Designing a minibinder for the ribonuclease P protein component

The starting design is a 70-residue, four-helix minibinder set against the ribonuclease P protein component of Candidatus Kinetoplastibacterium. All structures and binding effects described here are predicted by computer, and none is measured in a laboratory.

Target sequence: MRVENKRAKFPTEARLHSHSEFQAVLNGKILSRGIFFSVKAADPVCAIKKSQSNSRLGLVFSKKFAHKAVVRNLIKRIIRESFRKNRHIMPINDYVVRLHSKITITSLIEIKKIAAIEINNHFYKISRCKTY

Starting binder sequence: GEEEELRRAERERRRLAREIRRRHRHDPNVAALRRLAEEFEPDIQVMFYEGVLEGGKSVAEAVAQARELM

The binder's first helix pairs glutamates with target Lys76, Arg77 and Arg84. The end of helix 2 and the following loop hydrogen-bond to target Phe61 and Lys63. From helix 3, binder Ile44 and Met47 rest against target Phe22, while binder Leu69 in helix 4 covers target Leu26 and Val60. Each variant makes one or more swaps in the incumbent, the best binder so far.

1. Q: What does G1D do at the binder's N-terminus?

A: Predicted binding is essentially unchanged. Neither glycine nor aspartate keeps steady contact with the target, so the added charge seems to have no partner. The starting design remains the incumbent.

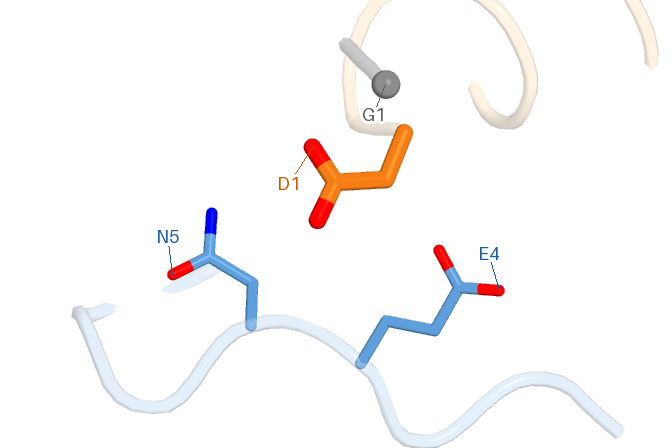
G1D is shown near target Glu4 and Asn5, with the old residue in gray, the new one in orange and the target's residues in blue. Dashes in these pictures mark polar contacts in a single prediction; the text follows the consensus of the predictions, so the two can differ.

2. Q: How does E2N in helix 1 fare?

A: The variant is a poorer predicted binder and is dropped. Binder Glu2 forms a salt bridge with target Arg84, although it also lies near the like-charged target Glu81. With neutral asparagine, the binder cannot be placed reliably, which suggests that the negative charge is useful on balance.

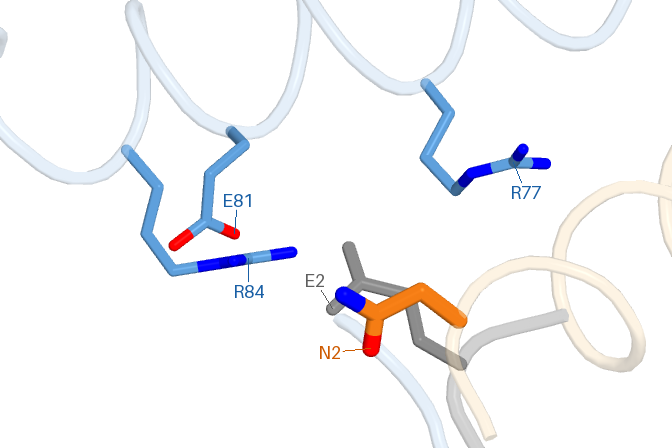
E2N is shown with target Arg77, Glu81 and Arg84, with the variant laid onto the earlier pose.

3. Q: What follows from K57Q, in the loop after helix 3?

A: The swap is predicted to strengthen binding, and the variant becomes the incumbent. Binder Lys57 leans on target His19 and hydrogen-bonds to target Gln23. Glutamine hydrogen-bonds to His19 instead, while binder Met47 loses its backbone bond to that histidine. The new bond may help, as may shedding a positive charge near a basic target.

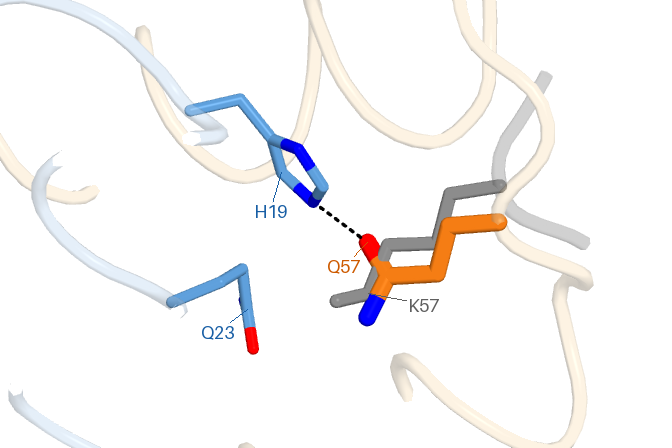
K57Q is shown beside target His19 and Gln23.

4. Q: How does E3R+E5D+F40M compare with the incumbent?

A: It is far inferior by the score and is discarded. In the incumbent, helix 1 residues Glu3 and Glu5 form salt bridges with target Arg77 and Lys9, and binder loop residue Phe40 touches target Ser62. The variant has no dependable placement. Arginine facing arginine could be repulsive, but the swaps cannot be judged separately.

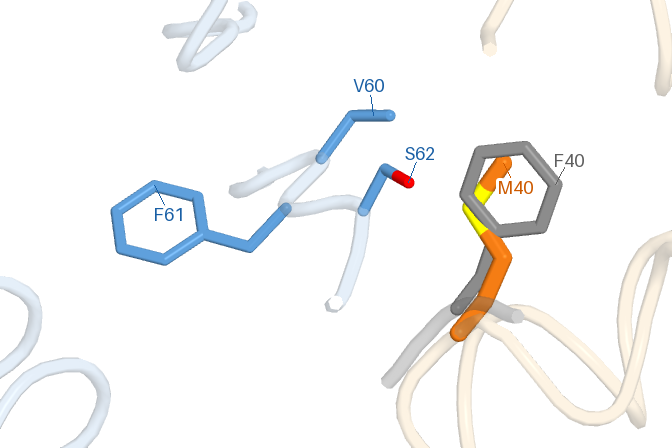
F40M is shown with target Val60, Phe61 and Ser62.

5. Q: What is the effect of E2D?

A: The predicted effect is about neutral, so the incumbent stays. Binder Glu2 now lies against target Ala8, whereas the shorter aspartate sits near target Glu81, another acid. Set beside the asparagine result, this suggests that charge matters more than length here.

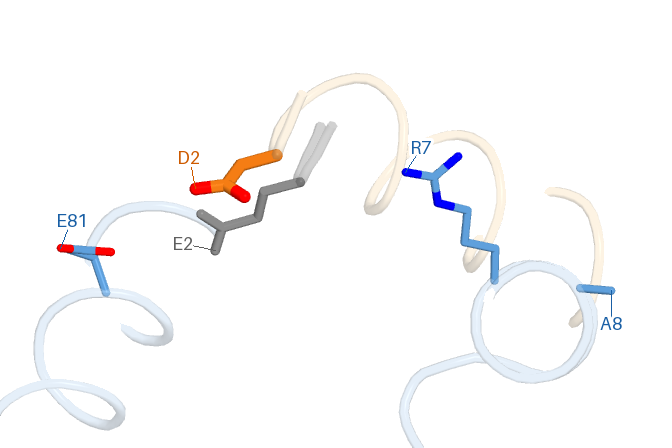
E2D appears with target Arg7, Ala8 and Glu81.

6. Q: What happens with E39F+E50Q+G55A?

A: This is a far better predicted binder, and all three swaps carry forward. In helix 2, binder Phe39 keeps the backbone hydrogen bond to target Lys63 and adds packing against target Lys64, whose long hydrocarbon stem can suit a ring. Binder Gln50 in helix 3 preserves the bond to the backbone of target His19, and loop residue Ala55 reaches that histidine where glycine made no steady contact.

Elsewhere, binder Phe40 gains target Val60. Helix 1 trades its salt bridges to target Lys76 and Arg77 for one to Arg80 and a hydrogen bond to Thr12. The added packing plausibly helps, though no swap can be credited alone.

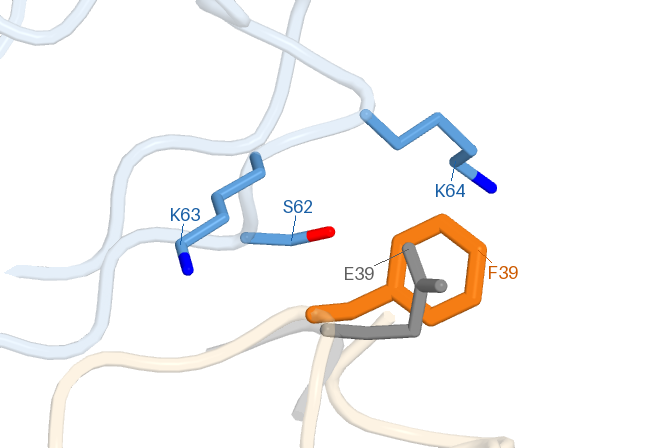
E39F is shown alongside target Ser62, Lys63 and Lys64.

7. Q: Where does E5Q+I44S+E68R leave the design?

A: The predicted effect is strongly negative, and the incumbent holds. Binder Glu5 had engaged target Thr12 and Arg15, Ile44 had covered target Phe22, and Glu68 in helix 4 had grazed target Arg98. No reliable binding arrangement emerges, so lost hydrophobic contact and a less negative charge are only possible causes.

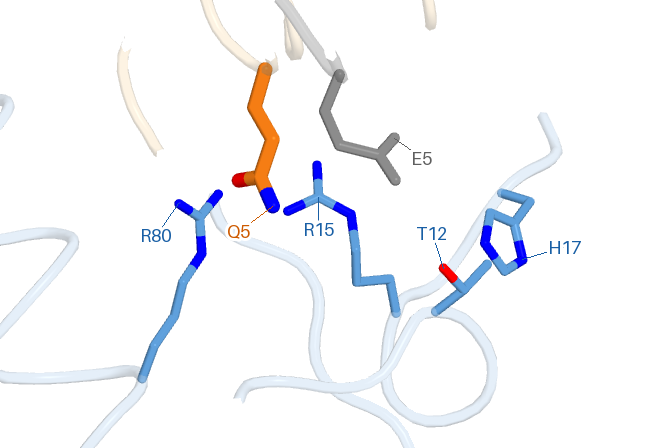
E5Q is shown among target Thr12, Arg15, His17 and Arg80.

8. Q: What does G1D do in the present incumbent?

A: The two designs are about level by the score, and the swap is not kept. Aspartate brushes target Lys9 where glycine had no steady partner, apparently too lightly to matter.

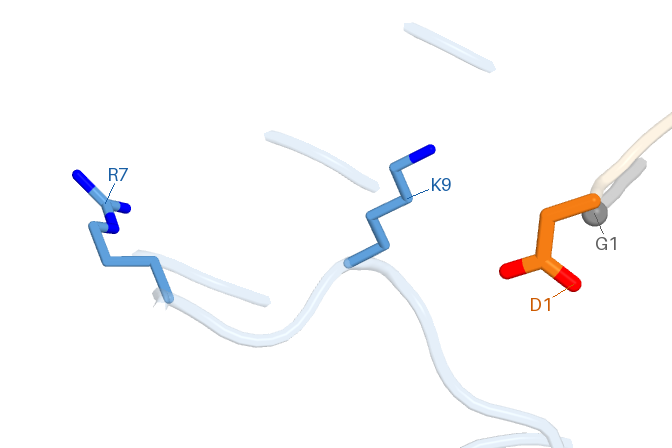
G1D appears near target Arg7 and Lys9.

9. Q: How does F39Q+I44V+M47Q turn out?

A: It is predicted to weaken binding greatly and is set aside. Binder Phe39 had rested on target Lys64, Ile44 on target Phe22, and Met47 on target His19 and Phe22. The variant's position is uncertain. Making these side chains smaller or more polar probably removes too much nonpolar surface.

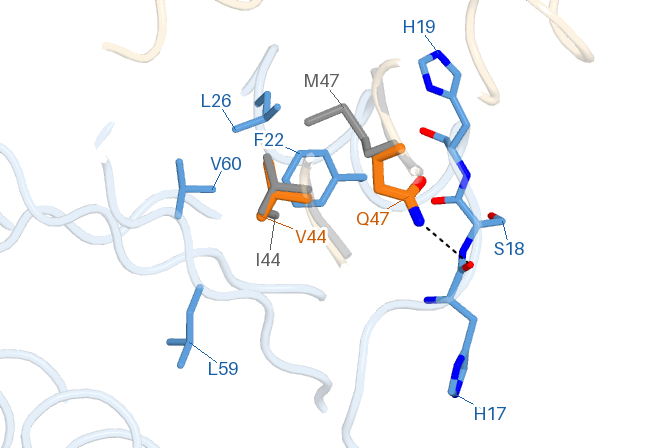
M47Q and I44V are shown with target residues including His19, Phe22, Leu26 and Val60.

10. Q: What comes of E2D+I44K+G51Y?

A: The variant is a much poorer predicted binder and is rejected. It sits differently, and binder residue 2 loses its salt bridges to target Arg15 and Arg80. Binder residue 44 leaves target Phe22 for Gly34. In helix 3, Gly51 had skimmed target His19, whereas tyrosine meets target Ile35, Phe36, Ile114 and Ile117 and hydrogen-bonds to Glu118. The original site may have no room for a charge or a bulky ring.

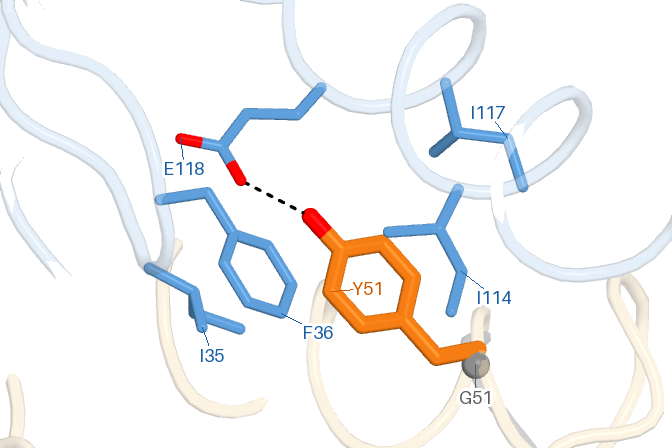
G51Y is shown with target Ile35, Phe36, Ile114, Ile117 and Glu118, with the old binder laid onto the new pose.

11. Q: What is the result of E2Y+F40G+M47I?

A: By the score it is far inferior, leaving the incumbent in place. Binder Tyr2 gives up the arginine salt bridges for a faint touch on target Asn73. Glycine removes the Phe40 ring that spans target Val60, Phe61 and Ser62. Binder Ile47 retains target His19 and Phe22 and adds Ser18, so the other swaps look likelier causes, though neither is isolated.

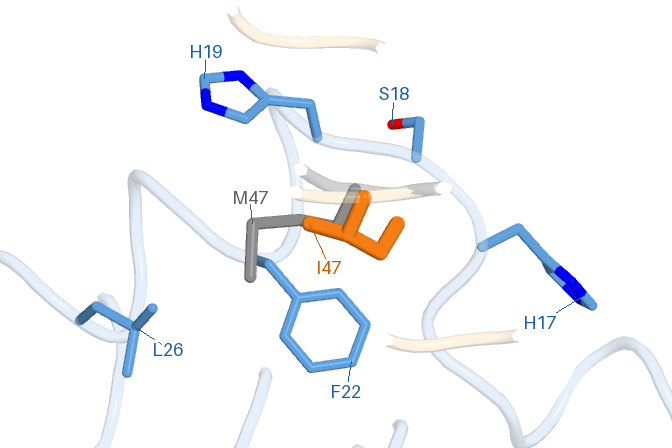
M47I is shown with target residues including Ser18, His19 and Phe22.

12. Q: How does the binder respond to E2L+E38G+G51K?

A: Predicted binding weakens sharply, and nothing is kept. The variant cannot be positioned with confidence. Leucine cannot form the salt bridges of binder Glu2, and lysine at 51 might crowd target His19. Glycine may loosen helix 2 where the backbone of binder Glu38 bonds to target Lys63.

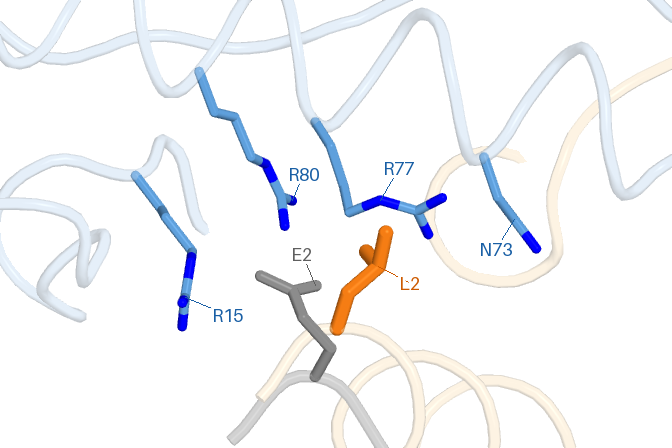
E2L appears among target Arg15, Asn73, Arg77 and Arg80.

13. Q: What does E5D+L69I+M70Q change?

A: The predicted effect is large and negative, so the incumbent stays. Binder Asp5 exchanges the hydrogen bond to target Thr12 for a salt bridge with Arg15, and terminal Gln70 engages target Lys64 and Arg98. Binder Ile69 loses leucine's packing against target Leu26 and Val60, and Phe40 loses target Phe61. Side-chain shape at 69 may matter, although the other swaps could contribute.

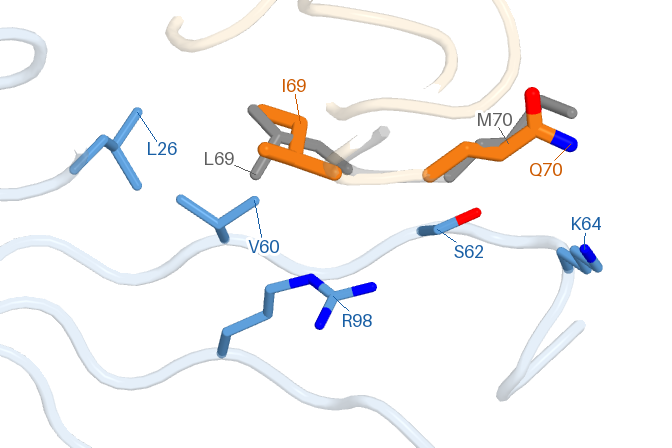
M70Q and L69I are shown with target Leu26, Val60, Ser62, Lys64 and Arg98.

14. Q: What does L69N do by itself?

A: It gives a far poorer predicted binder and is dropped. Asparagine keeps the backbone bond to target Arg98 and still touches Leu26, but loses Val60. Binder Phe40 again loses target Phe61. This single swap shows that the position matters, probably because leucine fits a nonpolar patch that an amide suits poorly.

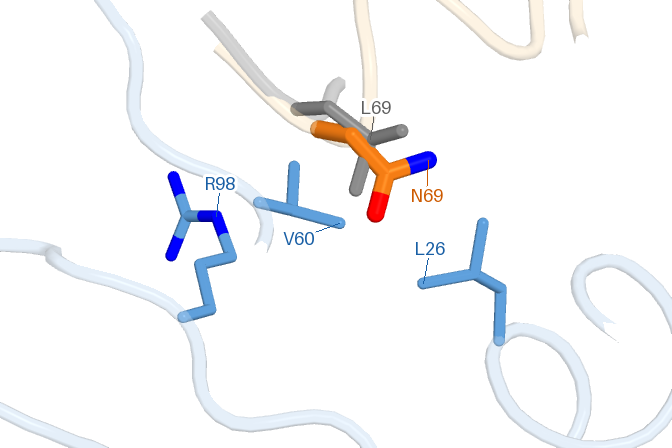
L69N is shown beside target Leu26, Val60 and Arg98.

15. Q: How does G1D+E2D+E41D+M70L fare?

A: It is superior by the score and becomes the incumbent. Binder Asp1 settles against target Lys9, and Asp2 keeps the salt bridges to target Arg15 and Arg80. In the loop after helix 2, Asp41 still pairs with target Arg72 and Lys76 but no longer packs against the lysine.

Where binder Met70 made only glancing contacts, Leu70 lies against target Lys64, and its backbone hydrogen-bonds to Lys64 and Arg98. Better-seated chain ends may explain the gain, but no single swap is shown to cause it.

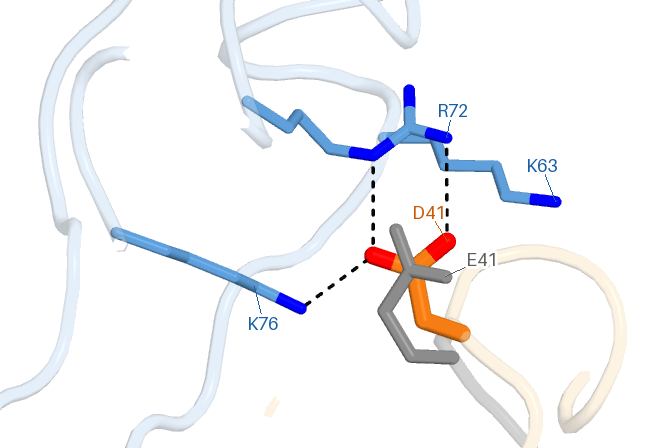
E41D is shown with target Lys63, Arg72 and Lys76.

16. Q: What follows from F39L+A55G+L70M?

A: The combination is predicted to weaken binding and is not adopted. Binder Leu39 loses target Lys64, and Gly55 loses target His19. Binder Met70 still touches Lys64 but lacks leucine's backbone bonds. The binder shifts, gaining bonds to the target backbone at His17 and Phe61 while Asp2 loses its salt bridges. The gains apparently fail to offset the losses.

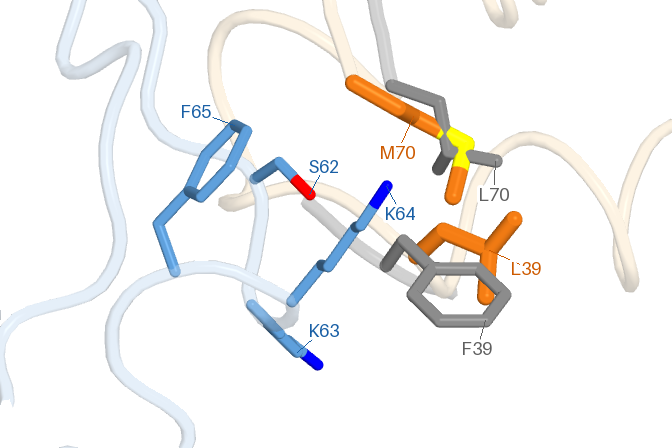
L70M and F39L appear with target Ser62, Lys63, Lys64 and Phe65.

17. Q: How does D1N+F39E+L70M compare?

A: It is a much poorer predicted binder, and the incumbent stands. The swaps alter binder residues that lie against target Lys9 and Lys64. The variant has no trustworthy placement, so its contacts cannot explain the size of the drop.

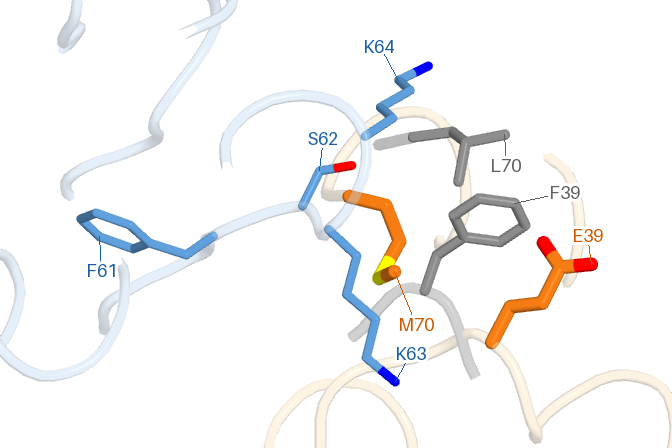
L70M and F39E are shown with target Phe61, Ser62, Lys63 and Lys64.

18. Q: What happens with E38F+Q57L+L69Y+L70F?

A: The predicted effect is strongly negative, and the swaps are discarded. Binder Phe38 keeps the backbone bond to target Lys63, and Leu57 makes fuller contact with target His19. However, binder Tyr69 loses target Val60, and Phe70 loses the backbone bond to target Arg98. The C-terminal rings may be too bulky to sit as the leucines do.

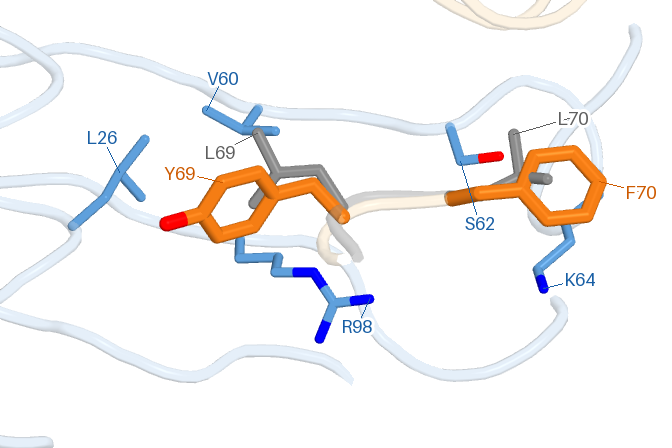
L69Y and L70F are shown with target Leu26, Val60, Ser62, Lys64 and Arg98.

19. Q: What is the effect of D2Y?

A: The variant is inferior by the score and is not kept. Tyrosine touches and hydrogen-bonds to target Asn73 but forfeits the salt bridges to target Arg15 and Arg80. Binder Glu5 pairs with Arg15 and releases target Thr12. As with asparagine, a neutral residue seems a poor substitute for an acid here.

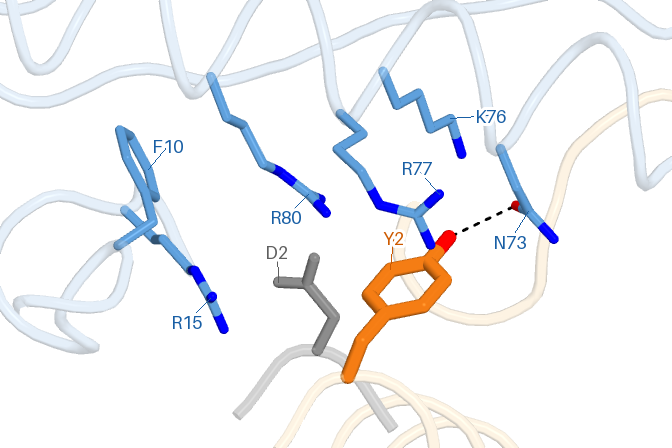
D2Y is shown with target residues including Arg15, Asn73 and Arg80.

The best design overall is variant 15, a far better predicted binder than the start, with a confidently modelled interface. It carries G1D+E2D+E39F+E41D+E50Q+G55A+K57Q+M70L.

Final binder sequence: DDEEELRRAERERRRLAREIRRRHRHDPNVAALRRLAEFFDPDIQVMFYQGVLEAGQSVAEAVAQARELL

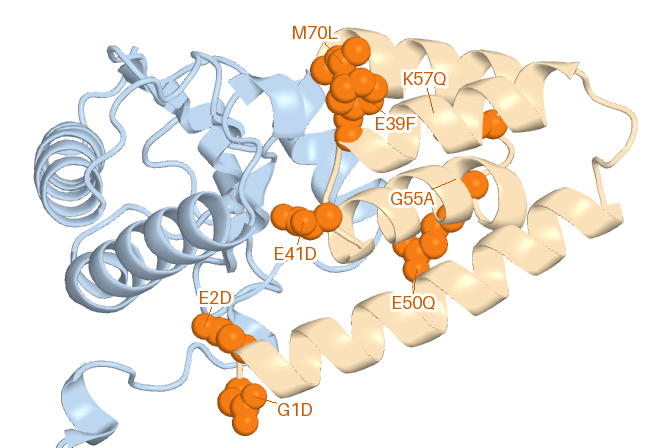
The final complex is shown with the target in pale blue, the binder in pale orange and the side chains that differ from the start as orange spheres.

The predictions favor a binder that combines well-fitted nonpolar side chains with acids facing the target's basic residues. Single swaps give the clearest guidance: leucine at binder position 69 for target Leu26 and Val60, aspartate or glutamate at 2 for the nearby target arginines, and glutamine over lysine at 57 near target His19.

Combined swaps offer less direct support for binder Phe40 across target Val60 to Ser62, and for hydrophobic Ile44 and Met47 against target Phe22. They also point to binder Phe39 and Leu70 beside target Lys64, and Ala55 beside target His19. An acid at binder position 41 maintains the salt bridges to target Arg72 and Lys76.

The changes to avoid are a neutral residue at binder position 2 and a polar one at 69. More tentatively, the predictions disfavor isoleucine or tyrosine at 69, glycine at 40, polar or charged residues at 44 and 47, and large side chains at 51.